User: The target is the flagella basal body P-ring formation protein FlgA C-terminal domain-containing protein from Leptospira interrogans.

Target sequence: MHIDWTIKDSKHEKVLSTFRIFSKGRDFIPEAVVRSVSKILASIPPSGSVLKVKDEDLIVNVGALDGLKKGSKIQIYNSSGKSGEATIEEIDYFLSRAVPDNGINGLKTISEGDRIFWKR

Starting nanobody, numbered sequentially along the chain: EVQLVESGGGVVQPGGSLRLSCAASGFTISRSRTYWYRQAAGIERELIAKIFASGSTSYVDSVKGRFTISRDNSENTMYLQMNSLRAEDTGLYYCAKPLSGYPADYDKIWGQGTLVTVSS

In silico complex, binder last:
């Protein structure tokens, strides 16, 4: 038995990921559901937004509960593409302070509302 | 009581060098991000440099390559080495720390300032 999953960006109706979960045995439905949830969580790109650009660095709306840690690298995007990269220097549960990797020059292309992504 | 006390300001010729000190008391300087700001007459204070607890540093473009922030944790003191001084560097120089250790905290505790005058 298998379950096919399709993960979409609800705002843009874009397919972000597809995958198949295989399971066998008497309990294959509960096992397939548990494995599907785990795969779904692993396949969703970790993302967030720039909340504030001030004092020559960034506040972002993601923190330790989203899997970030001090030293994590983040990529920042606007509607025109990649607008910068930054490193997490201070972290709380739900938000973080990050410094652009190009220092102050990196801030010139980053705006509030820009999307951020990082690797798990 | 948390206090920051700046010293080392003075009169210097263009192209000269000066080293400012910021003596901290009531907190451990190596556990807090700390800042240098300056204020020219008729202008709001502007951030010029910062150092994070990690030791990572960041500078505004106008001072990058000329100013170096550092600290001596055994003396609980932050420094600003200013080289290649220009007339536009004239102003009152402040050190600061965040009011709290919270990453999104923009409120600051300030020193009294030390005056730097660059004149020919």
């Amino acid at each position: 038995m298998h379950i096919d999953w399709t993960i979409k960006d609800s705002k843009h109706e874009k397919v972000l990921s597809t995958f198949r979960i295989f399971s066998k045995g008497r309990d294959f439905i509960p096992e397939a559901v548990v494995r599907s949830v785990s795969k779904i969580l692993a396949s969703i790109p970790p993302s967030g937004s720039v909340l504030k650009v001030k004092d020559e660095d960034l506040i972002v709306n993601v923190g330790a509960l989203d899997g970030l840690k001090k030293g994590s690298k983040i990529q920042i995007y606007n509607s025109s593409g990649k607008s910068g990269e930054a490193t997490i220097e201070e972290i709380d549960y739900f938000l973080s302070r990050a410094v652009p990797d190009n220092g102050i020059n990196g801030l010139k292309t980053i705006s509030e509302g820009d999307r951020i992504f990082w690797k798990r | 009581e948390v206090q920051l006390v700046e010293s080392g300001g003075g009169v210097v010729q263009p192209g000269g060098s000066l080293r400012l000190s910021c003596a901290a008391s009531g907190f451990t300087i190596s556990r807090s991000r700390t800042y240098w700001y300056r204020q020219a007459a008729g202008i709001e204070r502007e951030l010029i440099a910062k150092i994070f607890a990690s030791g990572s540093t960041s500078y505004v473009d106008s001072v990058k390559g000329r100013f170096t922030i550092s600290r001596d944790n055994s003396e609980n003191t932050m420094y600003l080495q200013m080289n290649s001084l220009r007339a536009e560097d004239t102003g009152l120089y402040y050190c600061a720390k965040p009011l709290s250790g919270y990453p999104a905290d923009y409120d600051k505790i300030w020193g009294q300032g030390t005056l730097v005058t660059v004149s020919s």

Advisor: All structures and binding outcomes here are computed predictions, not measurements from an assay.

User: The nanobody's Ser54, in CDR2, hydrogen-bonds to target Glu89. What does S54N do?

Advisor: It ranks lower than the parent sequence, and the variant cannot be placed reliably on the target. Asparagine can also donate a hydrogen bond, but its extra length may spoil the geometry.

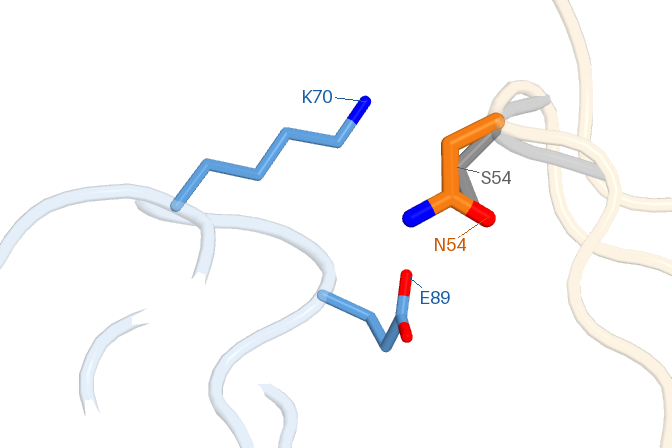
S54N overlaid on the parent pose, with the old side chain gray, the new one orange, and target Lys70 and Glu89 blue. These views use one predicted model apiece and draw its polar contacts as dashes; the text goes by what most predictions agree on, which may be fewer bonds.

User: The binder's Lys108, in CDR3, forms a salt bridge with target Asp55. How does K108G fare?

Advisor: It is predicted to be damaging, and no dependable pose emerges. Glycine removes the positive charge and loosens the backbone, either of which could hurt.

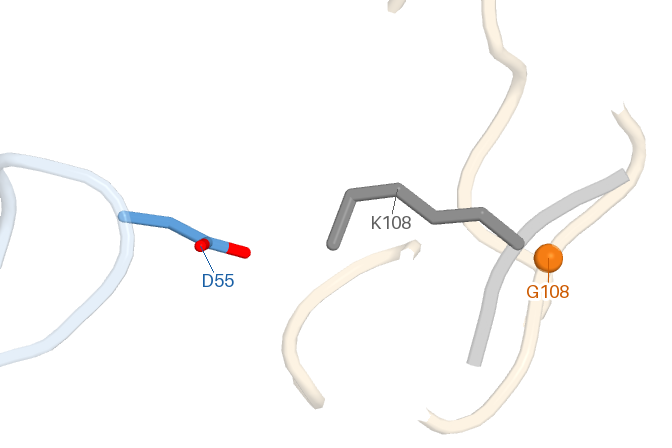
K108G on the parent pose, beside target Asp55.

User: What about Y59W with P103Q? Binder Tyr59, in CDR2, grazes target Ile104. Pro103, in CDR3, rests against target Glu90, Ile91 and Asp92, and its backbone hydrogen-bonds to Arg97.

Advisor: The calculation disfavors the pair and leaves the binding mode uncertain. Losing proline may relax the loop, or tryptophan may be too bulky; their effects cannot be separated.

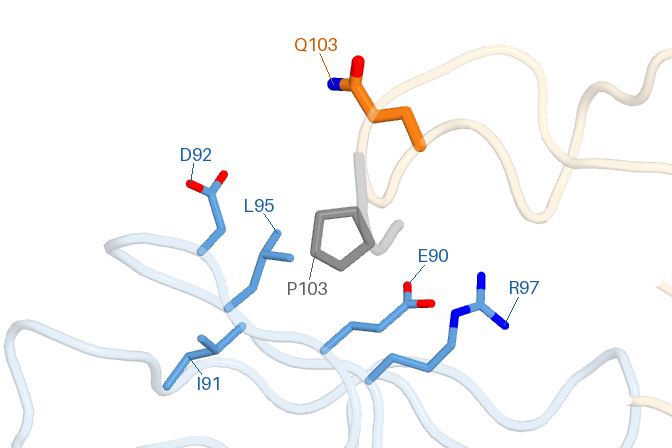
P103Q on the parent pose, with target Glu90, Ile91, Asp92 and Arg97.

User: Ser56, in CDR2, also hydrogen-bonds to target Glu89. What happens with S56D?

Advisor: The predicted effect is negative. There is no trustworthy pose to inspect, but aspartate would trade a hydrogen-bond donor for a charge that probably repels Glu89.

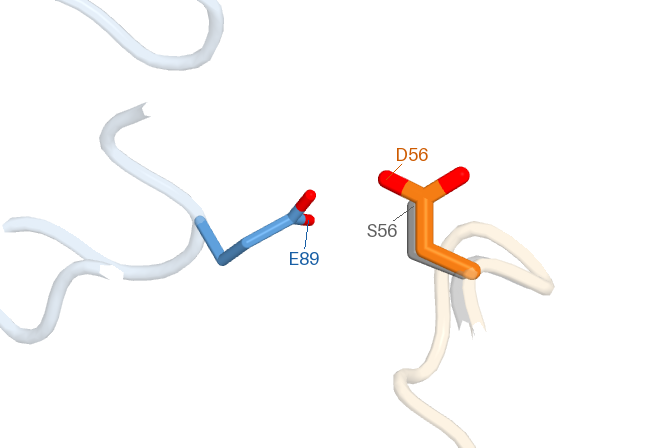
S56D on the parent pose, beside target Glu89.

User: Arg33, in CDR1, lies against target Glu90 and the like-charged Arg97, forming a salt bridge with the former. How does R33K compare?

Advisor: It ranks lower, with no settled placement. Lysine keeps the charge, so arginine's reach or its broad guanidinium group may matter.

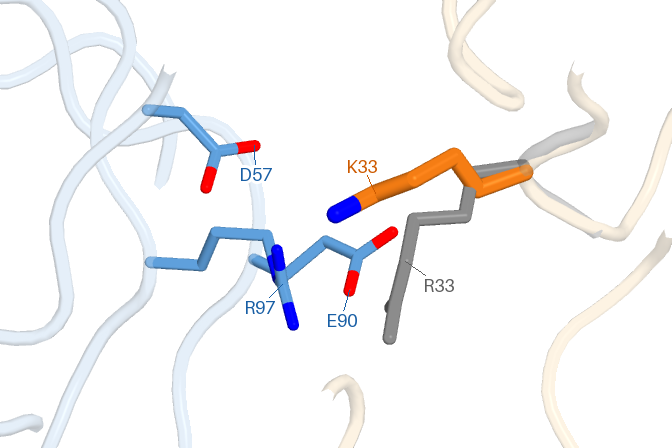
R33K on the parent pose, with target Asp57, Glu90 and Arg97.

User: And R33S, at that same position against target Glu90 and Arg97?

Advisor: This replacement is disfavored, and its contacts are uncertain. Serine would avoid repelling Arg97, but that relief apparently does not repay giving up the salt bridge and packing.

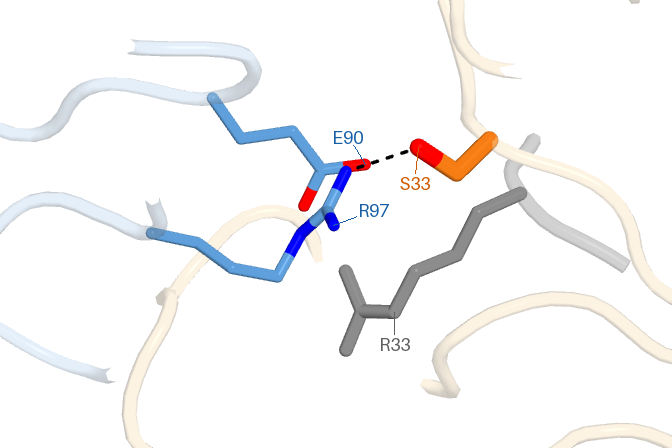
R33S with target Glu90 and Arg97.

User: What if S54R replaces the binder serine that hydrogen-bonds to target Glu89?

Advisor: It is predicted to be damaging, with no clear docking arrangement. Arginine could in principle pair with Glu89, but it may be too large or be repelled by target Lys70. Both larger residues tried here trail serine, which suggests limited room.

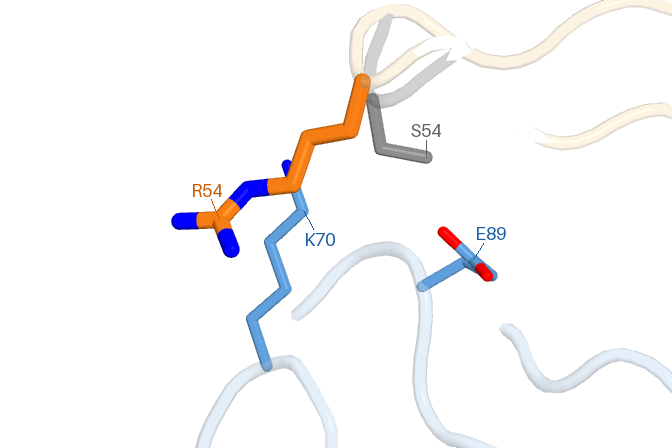
S54R on the parent pose, near target Lys70 and Glu89.

User: Tyr35, in CDR1, makes only glancing contact with target Asp55 and Arg97. What does Y35E do?

Advisor: The variant ranks lower and has no reliable pose. Such faint contacts explain little, though an added carboxylate may be unwelcome near the target's acidic loop of Asp55, Glu56 and Asp57.

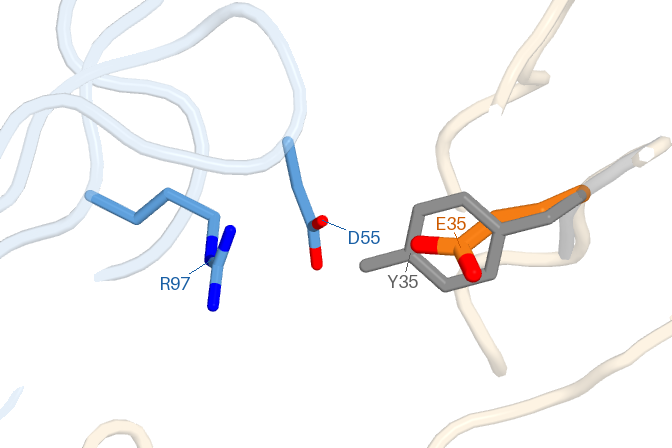
Y35E on the parent pose, with target Asp55 and Arg97.

User: Tyr106, in CDR3, nestles against target Lys52, Lys54, Asp55 and Ile59. How about Y106Q?

Advisor: The calculation disfavors it and cannot position it with confidence. Glutamine remains polar but probably cannot replace the broad packing surface of the ring.

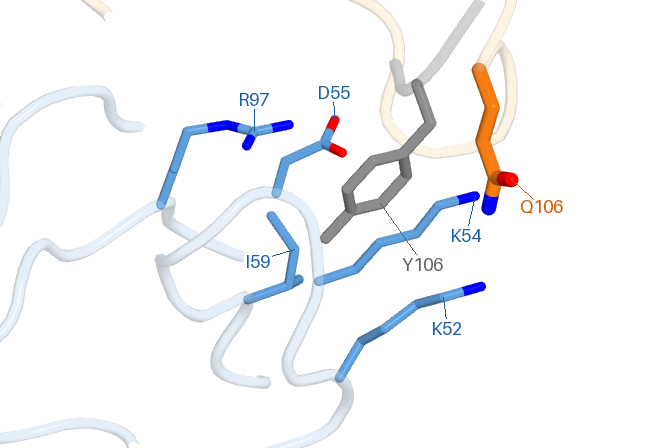
Y106Q on the parent pose, among target Lys52, Lys54, Asp55 and Ile59.

User: Asp105, in CDR3, hydrogen-bonds through its backbone to target Arg97. What is predicted for D105E?

Advisor: The effect is negative, and the predicted complex is ill defined. A backbone contact does not explain this; perhaps the shorter side chain helps hold the loop's shape.

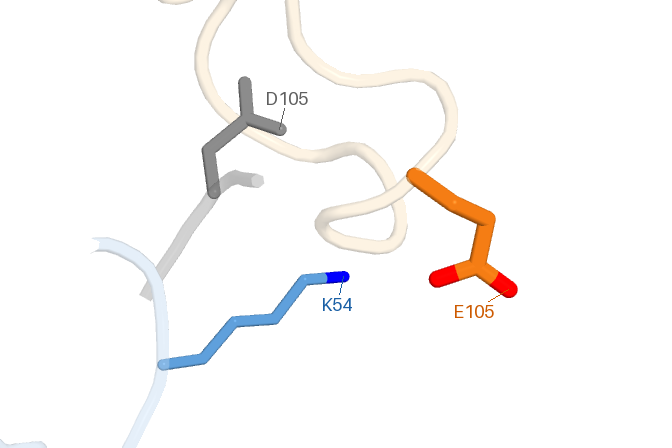
D105E on the parent pose, near target Lys54.

User: Suppose R33Y and P103N come together. Binder Arg33 pairs with target Glu90, while binder Pro103 lies along target residues Glu90 to Asp92.

Advisor: That variant ranks lower, without a convincing pose, so the starting design remains the parent sequence. It gives up both a positive charge and a rigid ring near Glu90, and either loss could be responsible.

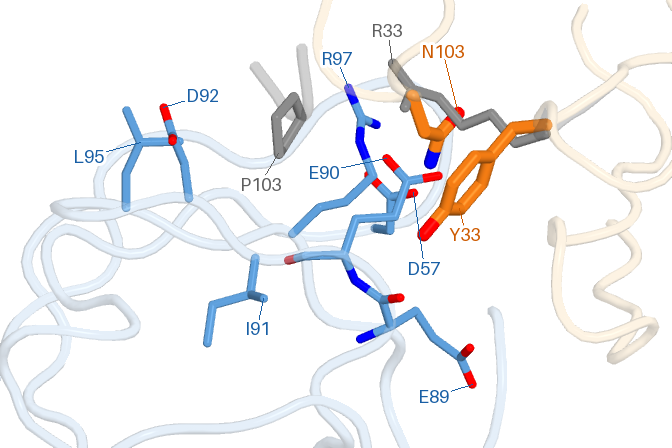
R33Y and P103N on the parent pose, with target Glu90, Ile91, Asp92 and Arg97.

User: What about K50R with S58E, both in CDR2? Lys50 forms a salt bridge with target Asp57, hydrogen-bonds to the backbone of Asp55 and sits near Arg97. Binder Ser58 only brushes target Glu56.

Advisor: The pair is predicted to be strongly advantageous, and this variant becomes the parent sequence. The nanobody shifts on the target. Its Arg50 forms salt bridges with target Glu56 and Asp57 and hydrogen-bonds to the Glu56 backbone. Its Glu58 lies against target Gly103 and Ile104, hydrogen-bonding to the Ile104 backbone.

Elsewhere, binder Tyr35 gains packing and a hydrogen bond with target Glu56, and binder Arg33 gains a salt bridge with target Glu89, while some packing is lost, including binder Leu47 on target Asp55. A new anchor at Ile104 and fuller engagement of the acidic loop plausibly explain the gain, though neither replacement is tested alone.

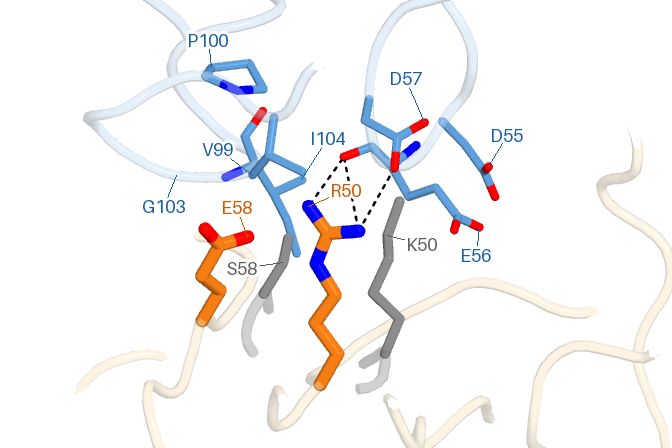
K50R and S58E with target Asp55, Glu56, Asp57, Gly103 and Ile104.

User: From there, what do R50K and G101D do? Binder Arg50 pairs with target Glu56 and Asp57, and Gly101, in CDR3, scarcely reaches target Glu90.

Advisor: The variant ranks higher, and both replacements are carried forward. Lys50 keeps both salt bridges, so these do not require arginine. Asp101 sits near the like-charged Glu90, which does not explain an improvement. The benefit may be indirect: binder Tyr37 and Leu47 now press against target Asp55, and binder Ala104 against target Leu95, although binder Val60 and Pro103 lose some packing.

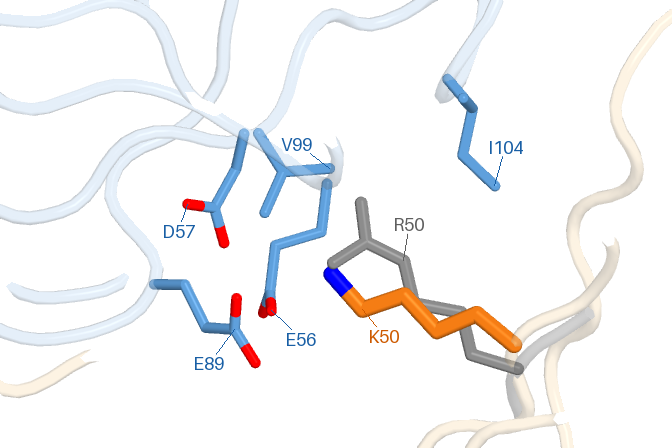
R50K with target Glu56, Asp57, Glu89, Val99 and Ile104.

User: Binder Tyr35 now rests on target Glu56 and hydrogen-bonds to it. How does Y35F fare?

Advisor: It is favored by the calculation and joins the parent sequence. Phe35 keeps the packing without the hydrogen bond. Binder Arg33 gains a salt bridge with target Glu56 and loses the one with Glu90. Target Arg97 loses its hydrogen bonds to the CDR3 backbone and now lies near binder Lys50. The ring seems to be the useful part, and removing the hydroxyl may free Glu56 for a charged partner.

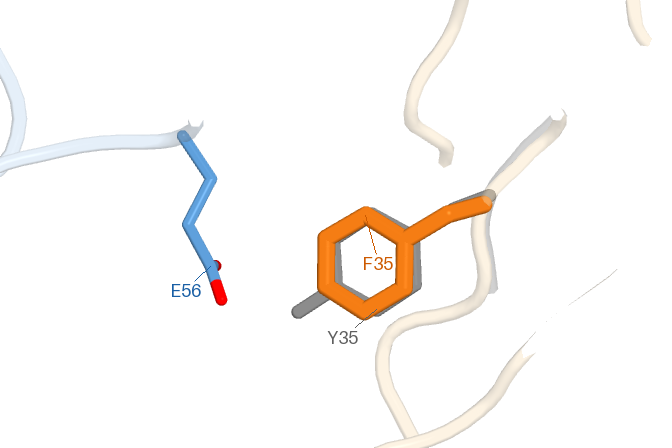
Y35F beside target Glu56.

User: Consider S32Y with Y106F. Ser32, in CDR1, has no consistent target contact. Binder Tyr106 now packs against target Lys54, Glu56, Asp57, Ile59 and Arg97, and hydrogen-bonds to Asp57.

Advisor: The predicted effect is strongly negative. Phe106 keeps the same packing partners but loses the hydrogen bond, and Tyr32 finds no lasting contact. The missing hydroxyl is the likeliest cause, although an effect of Tyr32 on CDR1 cannot be excluded.

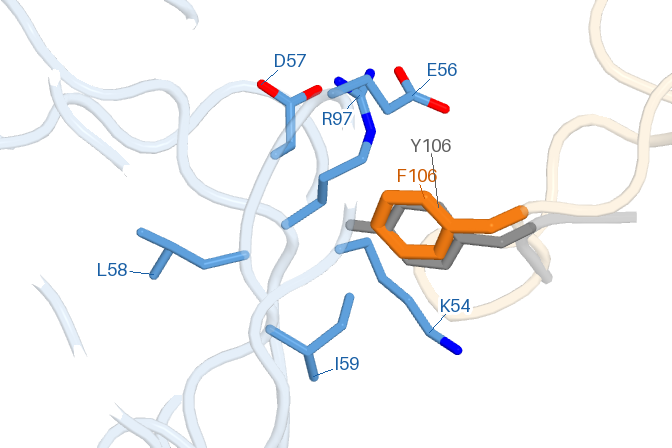
Y106F among target Lys54, Glu56, Asp57, Ile59 and Arg97.

User: What of F35N with K50R? Binder Phe35 leans on target Glu56, and binder Lys50 pairs with both Glu56 and Asp57.

Advisor: This variant ranks far lower, and its placement is unresolved. Arginine at 50 appeared in an earlier parent sequence, so suspicion falls on losing the ring at 35, as with Y35E. Arginine might also fit less well in this setting.

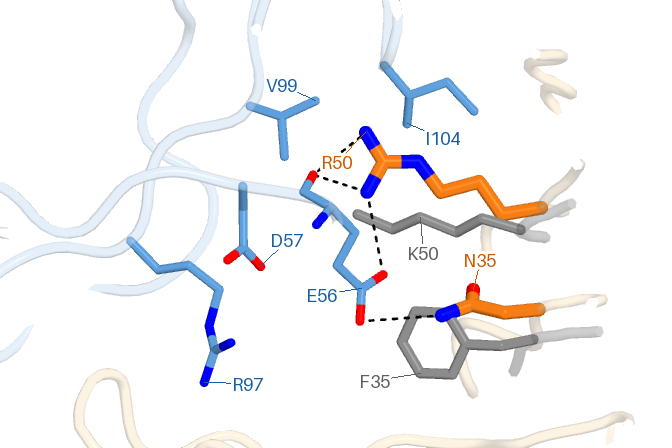
F35N and K50R with target Glu56, Asp57 and Arg97.

User: And K50R with Y106R? Both original binder residues contact target Glu56 and Asp57, and the tyrosine also touches Lys54, Ile59 and Arg97.

Advisor: The calculation strongly disfavors the pair and yields no credible pose. Although the target loop is acidic, Arg106 would replace an aromatic ring with a positive charge near target Lys54 and Arg97. That may be the problem, but Arg50 could contribute.

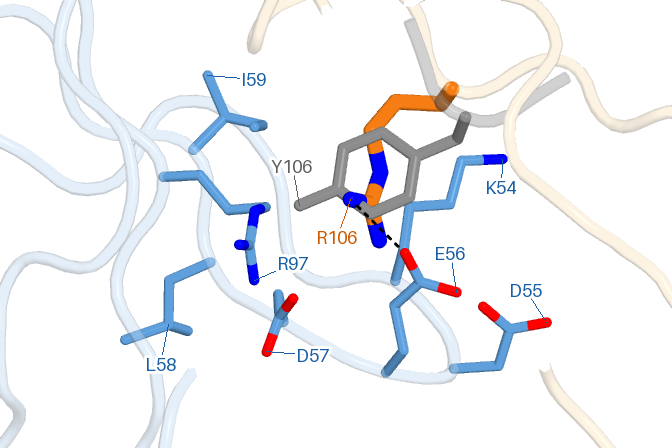
Y106R with target Lys54, Glu56, Asp57, Ile59 and Arg97.

User: How about A104W with Y106K, in CDR3? Ala104 touches target Leu95, while Tyr106 lies against target Ile59 and its neighbors and bonds to Asp57.

Advisor: Together they are predicted to be highly damaging, with no dependable view of the contacts. Tryptophan may crowd a space suited to alanine, and lysine offers neither tyrosine's ring nor its hydroxyl. The blame cannot be divided.

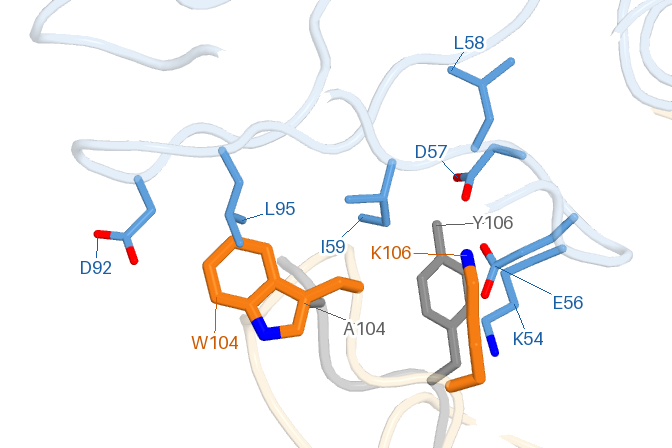
A104W and Y106K on the parent pose, with target Lys54, Asp57, Ile59 and Leu95.

User: Binder Glu58 sits against target Gly103 and Ile104 and hydrogen-bonds to the latter's backbone. What does E58M do?

Advisor: It ranks far below the parent sequence and cannot be docked with confidence. Methionine has similar reach but no carboxylate, which suggests that the polar interaction matters more than simply filling the space.

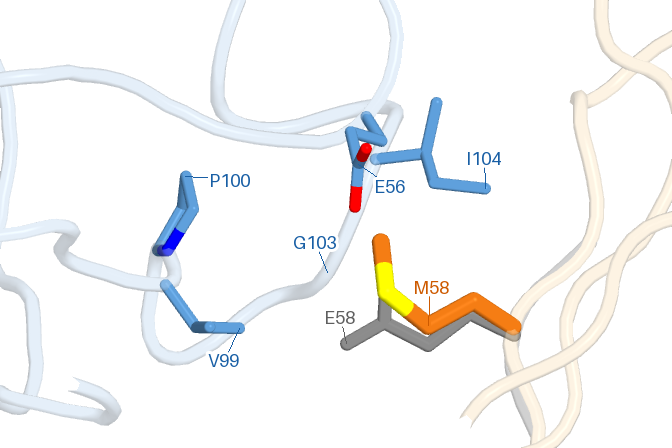
E58M with target Val99, Pro100, Gly103 and Ile104.

User: Which design ranks highest overall?

Advisor: The one carrying Y35F, S58E and G101D, with lysine again at position 50. It ranks far above the start, and its interface is predicted with confidence.

Its sequence: EVQLVESGGGVVQPGGSLRLSCAASGFTISRSRTFWYRQAAGIERELIAKIFASGSTEYVDSVKGRFTISRDNSENTMYLQMNSLRAEDTGLYYCAKPLSDYPADYDKIWGQGTLVTVSS

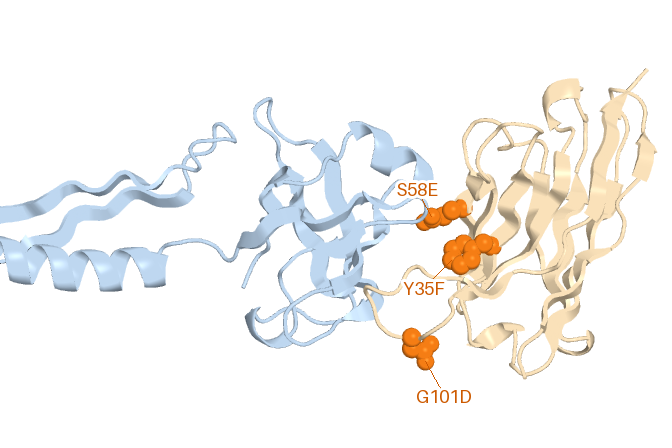
The whole final complex, with the target pale blue, the binder pale orange, and side chains that differ from the start as orange spheres.

User: What does this target want from a binder?

Advisor: The predictions favor positive charges and aromatic rings around the target's acidic loop. Binder Arg33, Lys50 and Lys108 all pair with target Glu56, and Lys50 also reaches Asp57. Binder position 35 does best with phenylalanine, and 106 with tyrosine, whose hydroxyl probably matters for bonding to Asp57. Framework Tyr37 and Leu47 cover target Asp55.

They also favor glutamate at binder position 58, bonded to the backbone of target Ile104, while binder Asp61 engages target Asn105 and Lys108. The binder's compact Pro103 and Ala104 fit against target Leu95, and its Phe52 against target Glu89 and Val99.

The predictions argue against removing the rings at binder positions 35 and 106, replacing Arg33, Glu58 or Lys108, lengthening Ser54 or Asp105, and placing an acid at 35 or 56. The evidence for keeping Pro103 and Ala104 is weaker, as is that for adding Asp101, because each changes only alongside another replacement.